Target, a YozE family protein from Lysinibacillus (possibly one domain of it): MTFKKWIQQFINEDSPRGDLAVDVRDDAPFPNSKIYREIYDYLSRVGASELYMQSFYRAWKTYKGEIK

Starting nanobody, numbered sequentially along its chain: QVQLQESGGGLVQAGGSLRLSCAASGGISSIRAMAWFRQAPGKAREFAAGIKSRRGSTDYEDSVKGRFTISRDNAKNTMYLQMNSLKPEDTAVYYCAAVSYLRFRELYDPSLYDYWGKGTQVTVSS

A model of the two together, with the target as the first chain:
Amino acid sequence: MTFKKWIQQFINEDSPRGDLAVDVRDDAPFPNSKIYREIYDYLSRVGASELYMQSFYRAWKTYKGEIK
Amino acid sequence: QVQLQESGGGLVQAGGSLRLSCAASGGISSIRAMAWFRQAPGKAREFAAGIKSRRGSTDYEDSVKGRFTISRDNAKNTMYLQMNSLKPEDTAVYYCAAVSYLRFRELYDPSLYDYWGKGTQVTVSS
């Protein structure tokens, strides 16, 4: 399961990762990837804010901790 | 192209209320966020309130929290700002802003928004 697909479960959360999930859902070019650096480089290239980068990092740690 | 038209500005006494509207037209099917910014005489334009189109997640500048309520009518493609307990410090030109593509940024960031209205004057007398 890619990060793009995994984050969708939080789309209804009133939280930083819920906001990230909504933005990912609505961003068609968002990488469908299991690789941190690919997603990080994308977010950096499109100018994601520091707060969104922090939210991404925290969500990523949870995603990798749930490795299936 | 998206076009934004503000209305509802005017003169009101301190303590009074006013409701601003921002009607969106044009290629509007994918507007993802909208916001109100305001510019007082001699000051920089500043964020007042913003709303995401789907979940209705909202954000407010601290000085207006509890007094201003942003809302949206998706059927009419119209955003509203209910302004209660108005103060002379709220006197400004209020601009509607919108974006059709989220860019992983906060609602208070003016660089998020691609479309801007011409503004509506709000004047609060003491």

The site centers on an acidic target helix bearing Asp19, Asp23 and Asp26, with Asp27 just beyond. Beside it lies a largely hydrophobic patch formed by Leu20, Val24, Phe30, Leu43, Val46, Ala48 and Tyr52. The binder sets Phe104 of CDR3 into this patch, while Arg32 of CDR1 and Lys52 of CDR2 pair with the aspartates. All structures and binding effects here are computer predictions, not measurements. Each variant is compared with the template, the best design so far.

The first variant combines K52R in CDR2 with R103K and D109E in CDR3. Lys52 forms salt bridges with the target's Asp19 and Asp23 and hydrogen-bonds to its Tyr52. Arg103 grazes target residues Val46 to Ala48, and Asp109 has no lasting contact. Predicted binding is about the same, so the template stays. Arg52 keeps the hydrogen bond but loses the salt bridges, Lys103 brushes Asp23, and Glu109 stays clear. Preserving every charge may be what makes these swaps tolerable.

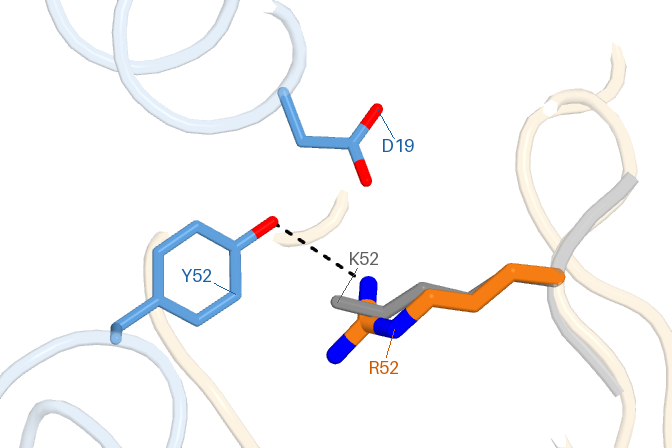
K52R near the target's Asp19 and Tyr52, with the old binder laid onto the new pose, the old side chain gray, the new one orange and target residues blue. These views use one predicted model apiece and draw its polar contacts as dashes; some don't hold up in repeat predictions, and the text doesn't count them.

Next, L102F joins D109E. The binder's Leu102, in CDR3, rests against the target's Asp23, while Asp109 has no steady partner. Predicted binding hardly moves, and neither swap is kept. Phe102 only skims Asp23 and Glu109 skims Ser49, although the binder's Ser57 gains a hydrogen bond to Asp19 and its Arg103 a salt bridge to Asp27. These shifts may offset one another.

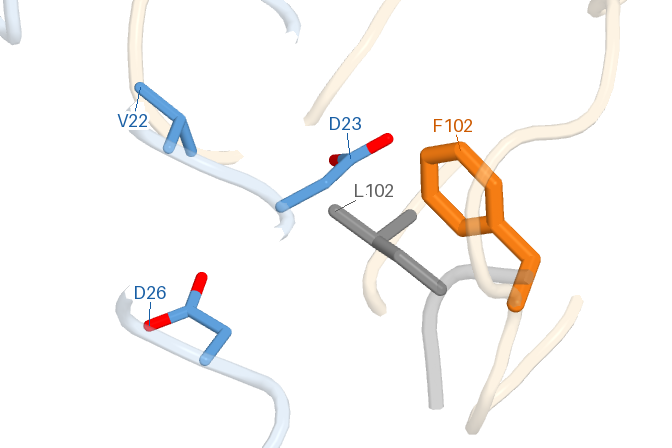
L102F beside the target's Val22, Asp23 and Asp26.

L102F then appears with S57T in CDR2, replacing the leucine on Asp23 and a serine that lightly touches the target's Asp19. The prediction is essentially level with the template, which remains. Phe102 now lies against the target's Asp23 and Tyr52, and Thr57 is as marginal as serine. Position 102 seems to have room for a phenyl ring without profiting from it.

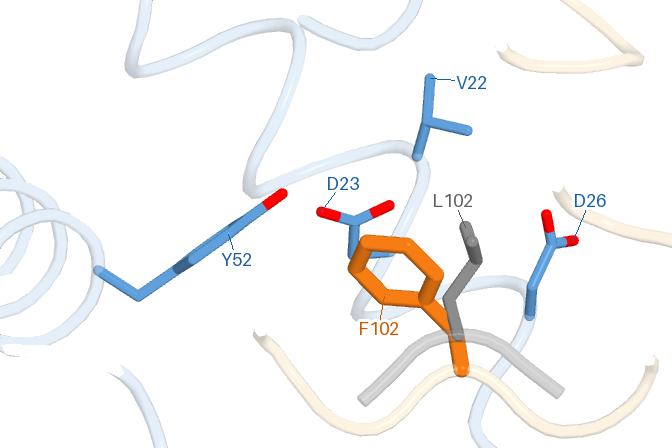
L102F with the target's Val22, Asp23, Asp26 and Tyr52.

F104I and R105F alter neighbors in CDR3. Phe104 fills the hydrophobic patch, and its backbone hydrogen-bonds to that of the target's Ser49. Arg105 just reaches the target's Gly47, Ser49 and Tyr52. This variant is predicted to bind far worse and is dropped. It has no reliable pose from which to read contacts. Branched isoleucine may fill the patch less well than a flat ring, though the lost charge at 105 could also matter.

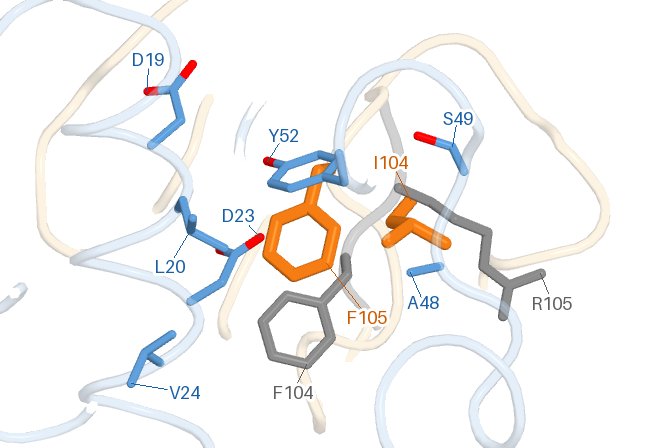
F104I and R105F laid onto the earlier pose, near the target's Leu20, Val24, Ala48, Ser49 and Tyr52.

R55K in CDR2 comes with R103I. Arg55 brushes the target's Ile11, Asn12 and Val22, and Arg103 brushes Val46 to Ala48. The result is a large predicted loss, with no trustworthy pose, and the template stands. Such light contacts do not explain it. Lysine offers fewer hydrogen-bond donors than arginine, and isoleucine removes a positive charge near an acidic surface, so either could contribute.

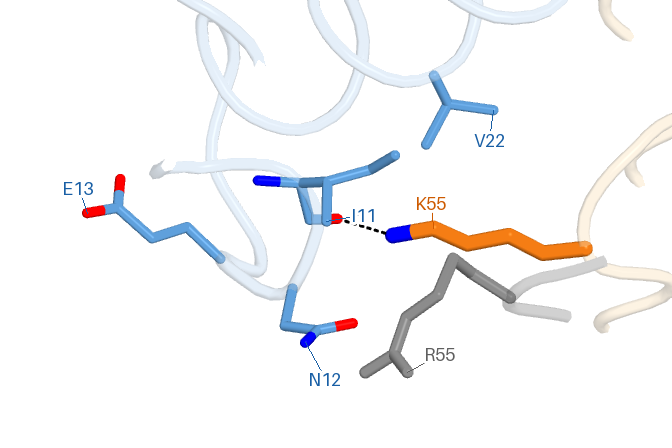
R55K near the target's Ile11, Asn12, Glu13 and Val22.

L102A, F104Y and R105V change the leucine on Asp23, the ring in the patch and the arginine near Gly47. The variant is predicted to bind worse and is set aside. Its placement is uncertain. Tyrosine's hydroxyl may be costly to bury among nonpolar groups, but the two smaller side chains are suspects too.

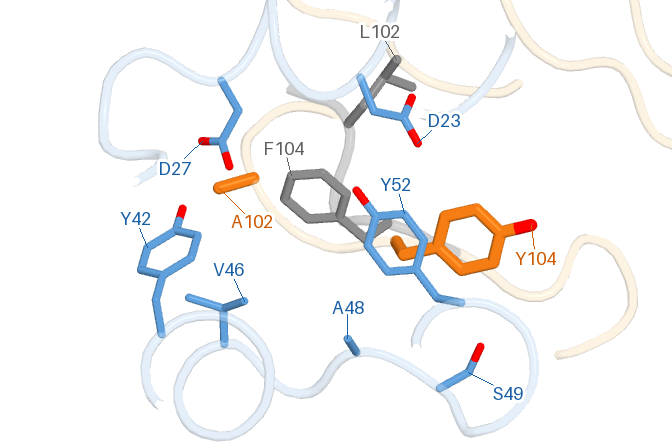
F104Y and L102A with the target's Asp23, Asp27, Val46, Ala48 and Tyr52.

S100T, R103K and P110E all fall in CDR3. Ser100 and Pro110 make no steady target contact, and Arg103 skims Val46 to Ala48. The variant is predicted to bind better and becomes the template, carrying all three swaps. Thr100 and Glu110 remain off the target, Lys103 grazes Asp23, and the binder's Leu102 stops packing there. The contacts do not account for the gain, which might come from a change in the loop's preferred shape.

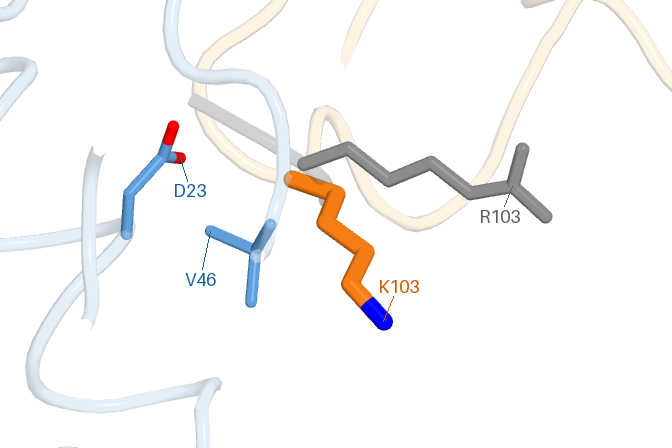
R103K with the target's Asp23 and Val46.

The next variant carries R55K, Y101A and F104T. In the new template, Arg55 lies against the target's Asp14 and Ser15 and forms salt bridges with Asp14 and Asp19. Tyr101 of CDR3 rests on Asp26 and Asp27, hydrogen-bonding to the latter, and Phe104 occupies the patch. Predicted binding falls sharply, no dependable pose emerges, and the swaps are discarded. Threonine probably leaves much of the patch empty, and lysine may not reproduce arginine's contacts, but the effects cannot be separated.

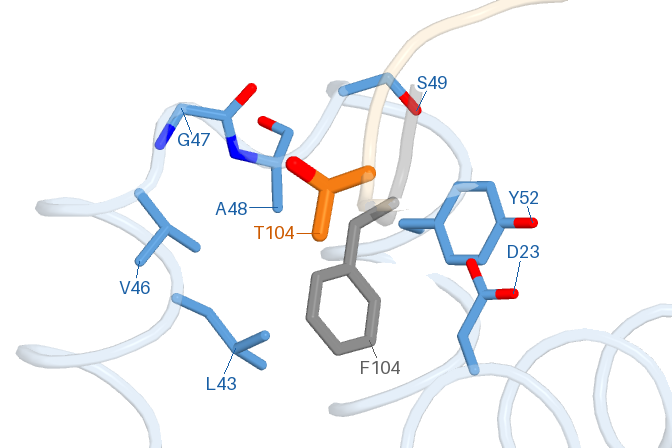
F104T laid onto the earlier pose, among the target's Asp23, Leu43, Val46, Ala48 and Tyr52.

K52R and R54F in CDR2 are combined with Y101T. Lys52 pairs with the target's Asp19, Arg54 leans on Val22, and Tyr101 contacts Asp26 and Asp27. Together they give a predicted gain, and all three enter the template. Arg52 keeps the salt bridge and adds a hydrogen bond to the target's Tyr52. Phe54 spreads across Ile11, Val22 and Arg25, while Thr101 leaves the interface. The binder's Arg55 also gains a hydrogen bond to the Ile11 backbone, though its Arg32 loses a salt bridge to Asp23. A better-seated CDR2 may outweigh the lost contacts.

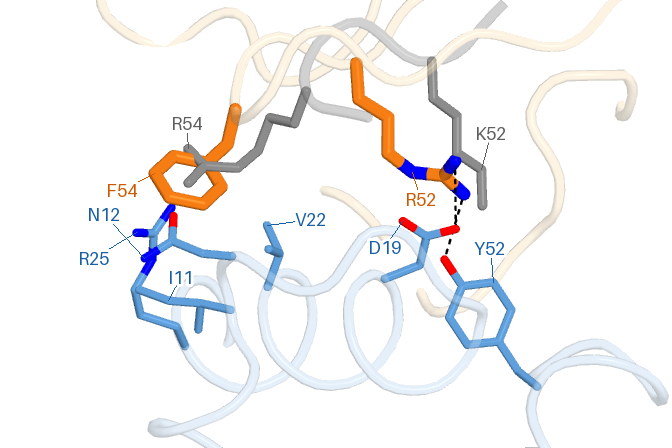
R54F and K52R with the target's Ile11, Asp19, Val22, Arg25 and Tyr52.

F54R and L102G replace the ring on the target's Ile11, Val22 and Arg25 and the leucine that again rests on Asp23. The variant is predicted to bind far worse, lacks a credible pose and is dropped. Earlier templates accommodated Arg54, which casts suspicion on glycine, since it could loosen CDR3 just ahead of Phe104. The pair does not isolate that effect.

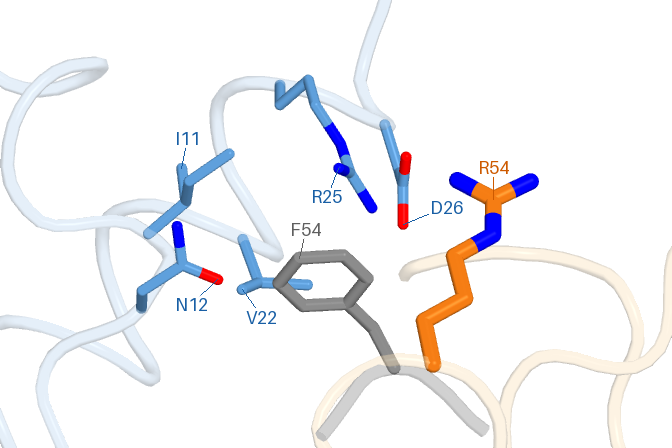
F54R laid onto the earlier pose, near the target's Ile11, Val22 and Arg25.

R55Y is tried alone. The template's Arg55 hydrogen-bonds to the target backbone at Ile11, Glu13 and Gly18, lies against Asn12 and Glu13, and forms a salt bridge with Asp19. A large predicted loss follows, with no reliable pose, so arginine stays. Its guanidinium group can donate hydrogen bonds in several directions while pairing with a carboxylate. Neutral, rigid tyrosine likely cannot substitute.

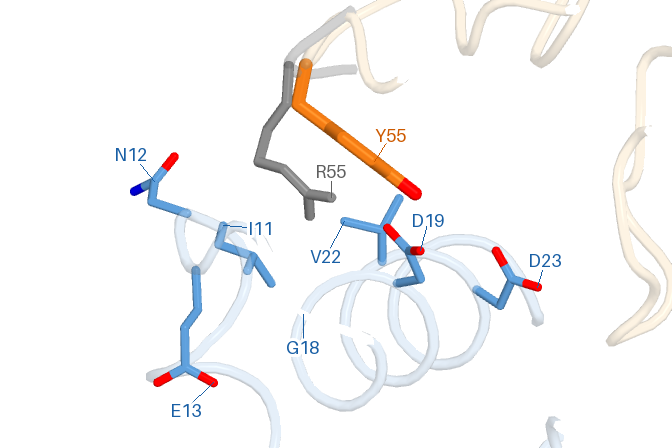
R55Y laid onto the earlier pose, near the target's Ile11, Glu13, Gly18 and Asp19.

L102W, R105A and E106D come together in CDR3. Leu102 sits on the target's Asp23, and Arg105 lightly touches Asp23, Gly47, Ser49 and Tyr52. Glu106 hydrogen-bonds to Ser49 and lies along Leu51 and Tyr52. The prediction is much worse, the pose is unresolved, and the template holds. Tryptophan may be too bulky, alanine removes a charge, and aspartate may be too short to reach Ser49.

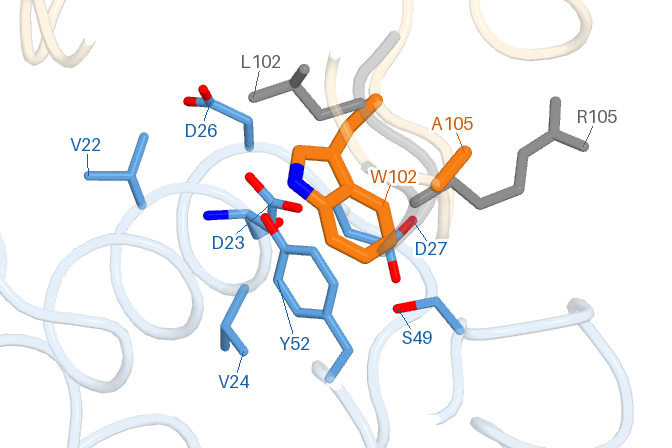
L102W and R105A laid onto the earlier pose, with the target's Asp23, Asp26, Ser49 and Tyr52.

F54M, S57Y and F104W replace the ring on the target's Ile11, Val22 and Arg25, the serine near Asp19 and the ring in the patch. This variant is predicted to bind far worse and is not kept. Met54 retains only Val22, and Tyr57 presses on Asp19. Trp104 occupies the patch but loses Leu20 and a backbone hydrogen bond to Asp23. The binder's Arg52 and Arg55 also lose hydrogen bonds, to the target's Tyr52 and Ile11 respectively. The larger rings may push both loops out of position.

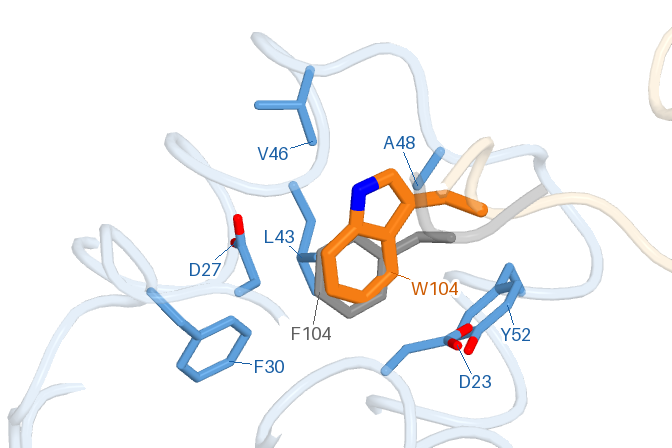
F104W among the target's Asp23, Phe30, Leu43, Val46, Ala48 and Tyr52.

F54L is paired with E106Y. Phe54 covers the target's Ile11, Val22 and Arg25, while Glu106 contacts Ser49, Leu51 and Tyr52. Predicted binding drops steeply, leaving no convincing pose, and the template is retained. Tyrosine may fit poorly where glutamate hydrogen-bonds to Ser49, although leucine's share of the loss is unknown.

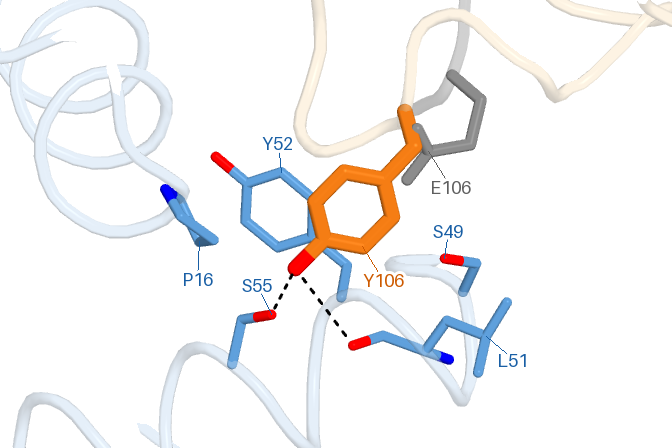
E106Y near the target's Ser49, Leu51 and Tyr52.

V99S alone changes a CDR3 residue with no steady target contact. It is predicted to bind better, and Ser99 joins the template. Serine also stays off the target, but the binder's Arg32 and Arg55 regain salt bridges to Asp23 and Asp14 respectively, and Ser57 hydrogen-bonds to Asp19. Some packing by Arg52, Leu102 and Glu106 is lost. The effect appears indirect, perhaps letting the loops settle into better polar pairings.

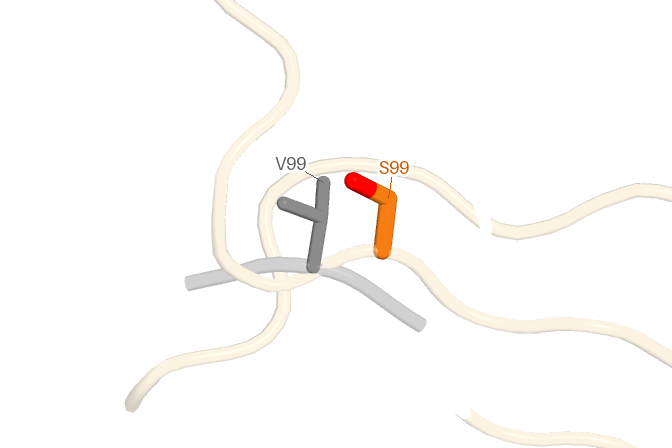
V99S, with no target residue close enough to be drawn.

F104S, also a single swap, replaces the binder's ring that spans the patch from Leu20 to Tyr52. The predicted loss is large, no reliable pose remains, and phenylalanine stays. Small, polar serine presumably leaves the hydrophobic surface uncovered. This variant ties a loss to position 104 itself.

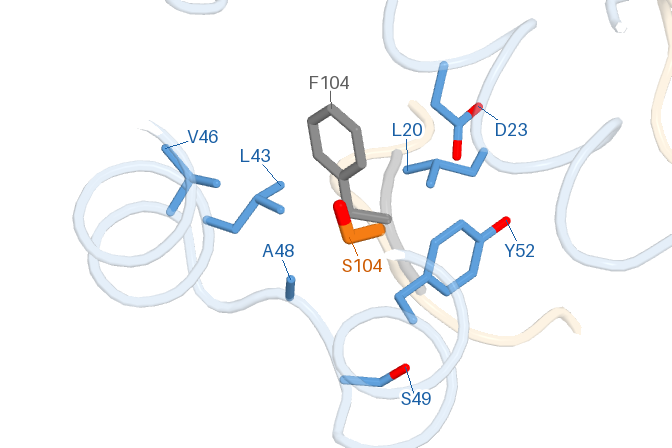
F104S laid onto the earlier pose, among the target's Leu20, Leu43, Val46, Ala48 and Tyr52.

F54T is combined with D109E. Phe54 lies on the target's Ile11, Val22 and Arg25, and Asp109 has no lasting contact. The pair yields a predicted gain and is carried forward. Thr54 touches only Val22, and Glu109 grazes Ser49. The binder's Arg55 shifts its packing from Asn12 and Glu13 to Val22, and Glu106 regains the target's Tyr52. Threonine may leave Arg55 more room, but neither swap is tested alone, and the contacts give no clear explanation.

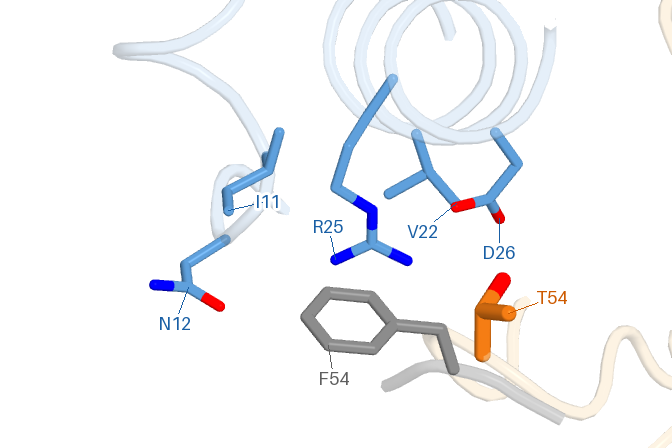
F54T beside the target's Ile11, Val22 and Arg25.

That variant is the best overall and is predicted to bind far better than the start, with a confidently modelled interface. It carries K52R, R54T, V99S, S100T, Y101T, R103K, D109E and P110E.

Final sequence: QVQLQESGGGLVQAGGSLRLSCAASGGISSIRAMAWFRQAPGKAREFAAGIRSTRGSTDYEDSVKGRFTISRDNAKNTMYLQMNSLKPEDTAVYYCAASTTLKFRELYEESLYDYWGKGTQVTVSS

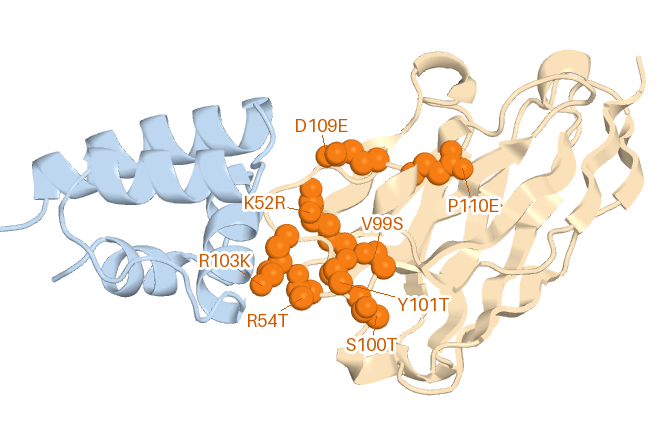
The whole final complex, with the target pale blue, the binder pale orange and side chains that differ from the start as orange spheres.

For this target, the predictions favor a hydrophobic anchor surrounded by positive charges. Binder position 104 suits phenylalanine, which fills the patch while its backbone hydrogen-bonds to the target's Asp23 and Ser49. Position 55 suits arginine, which pairs with Asp14 and Asp19 and hydrogen-bonds to the nearby target backbone. In the best design, Arg32 meets Asp23 and Asp26, Arg52 meets Asp19, and Lys103 meets Asp27. Small, polar Ser57 also hydrogen-bonds to Asp19, while Arg105 and Glu106 hold the target's stretch from Gly47 to Tyr52.

The predictions argue against replacing Phe104 or Arg55. Every variant altering Arg105 or Glu106, or placing glycine, alanine or tryptophan at 102, also fares worse, though always with other swaps present. There is more freedom at 54, where threonine on the target's Val22 suffices. Small polar residues at 99 to 101 accompany predicted gains without steady target contact, so the support behind the contacting residues deserves attention too.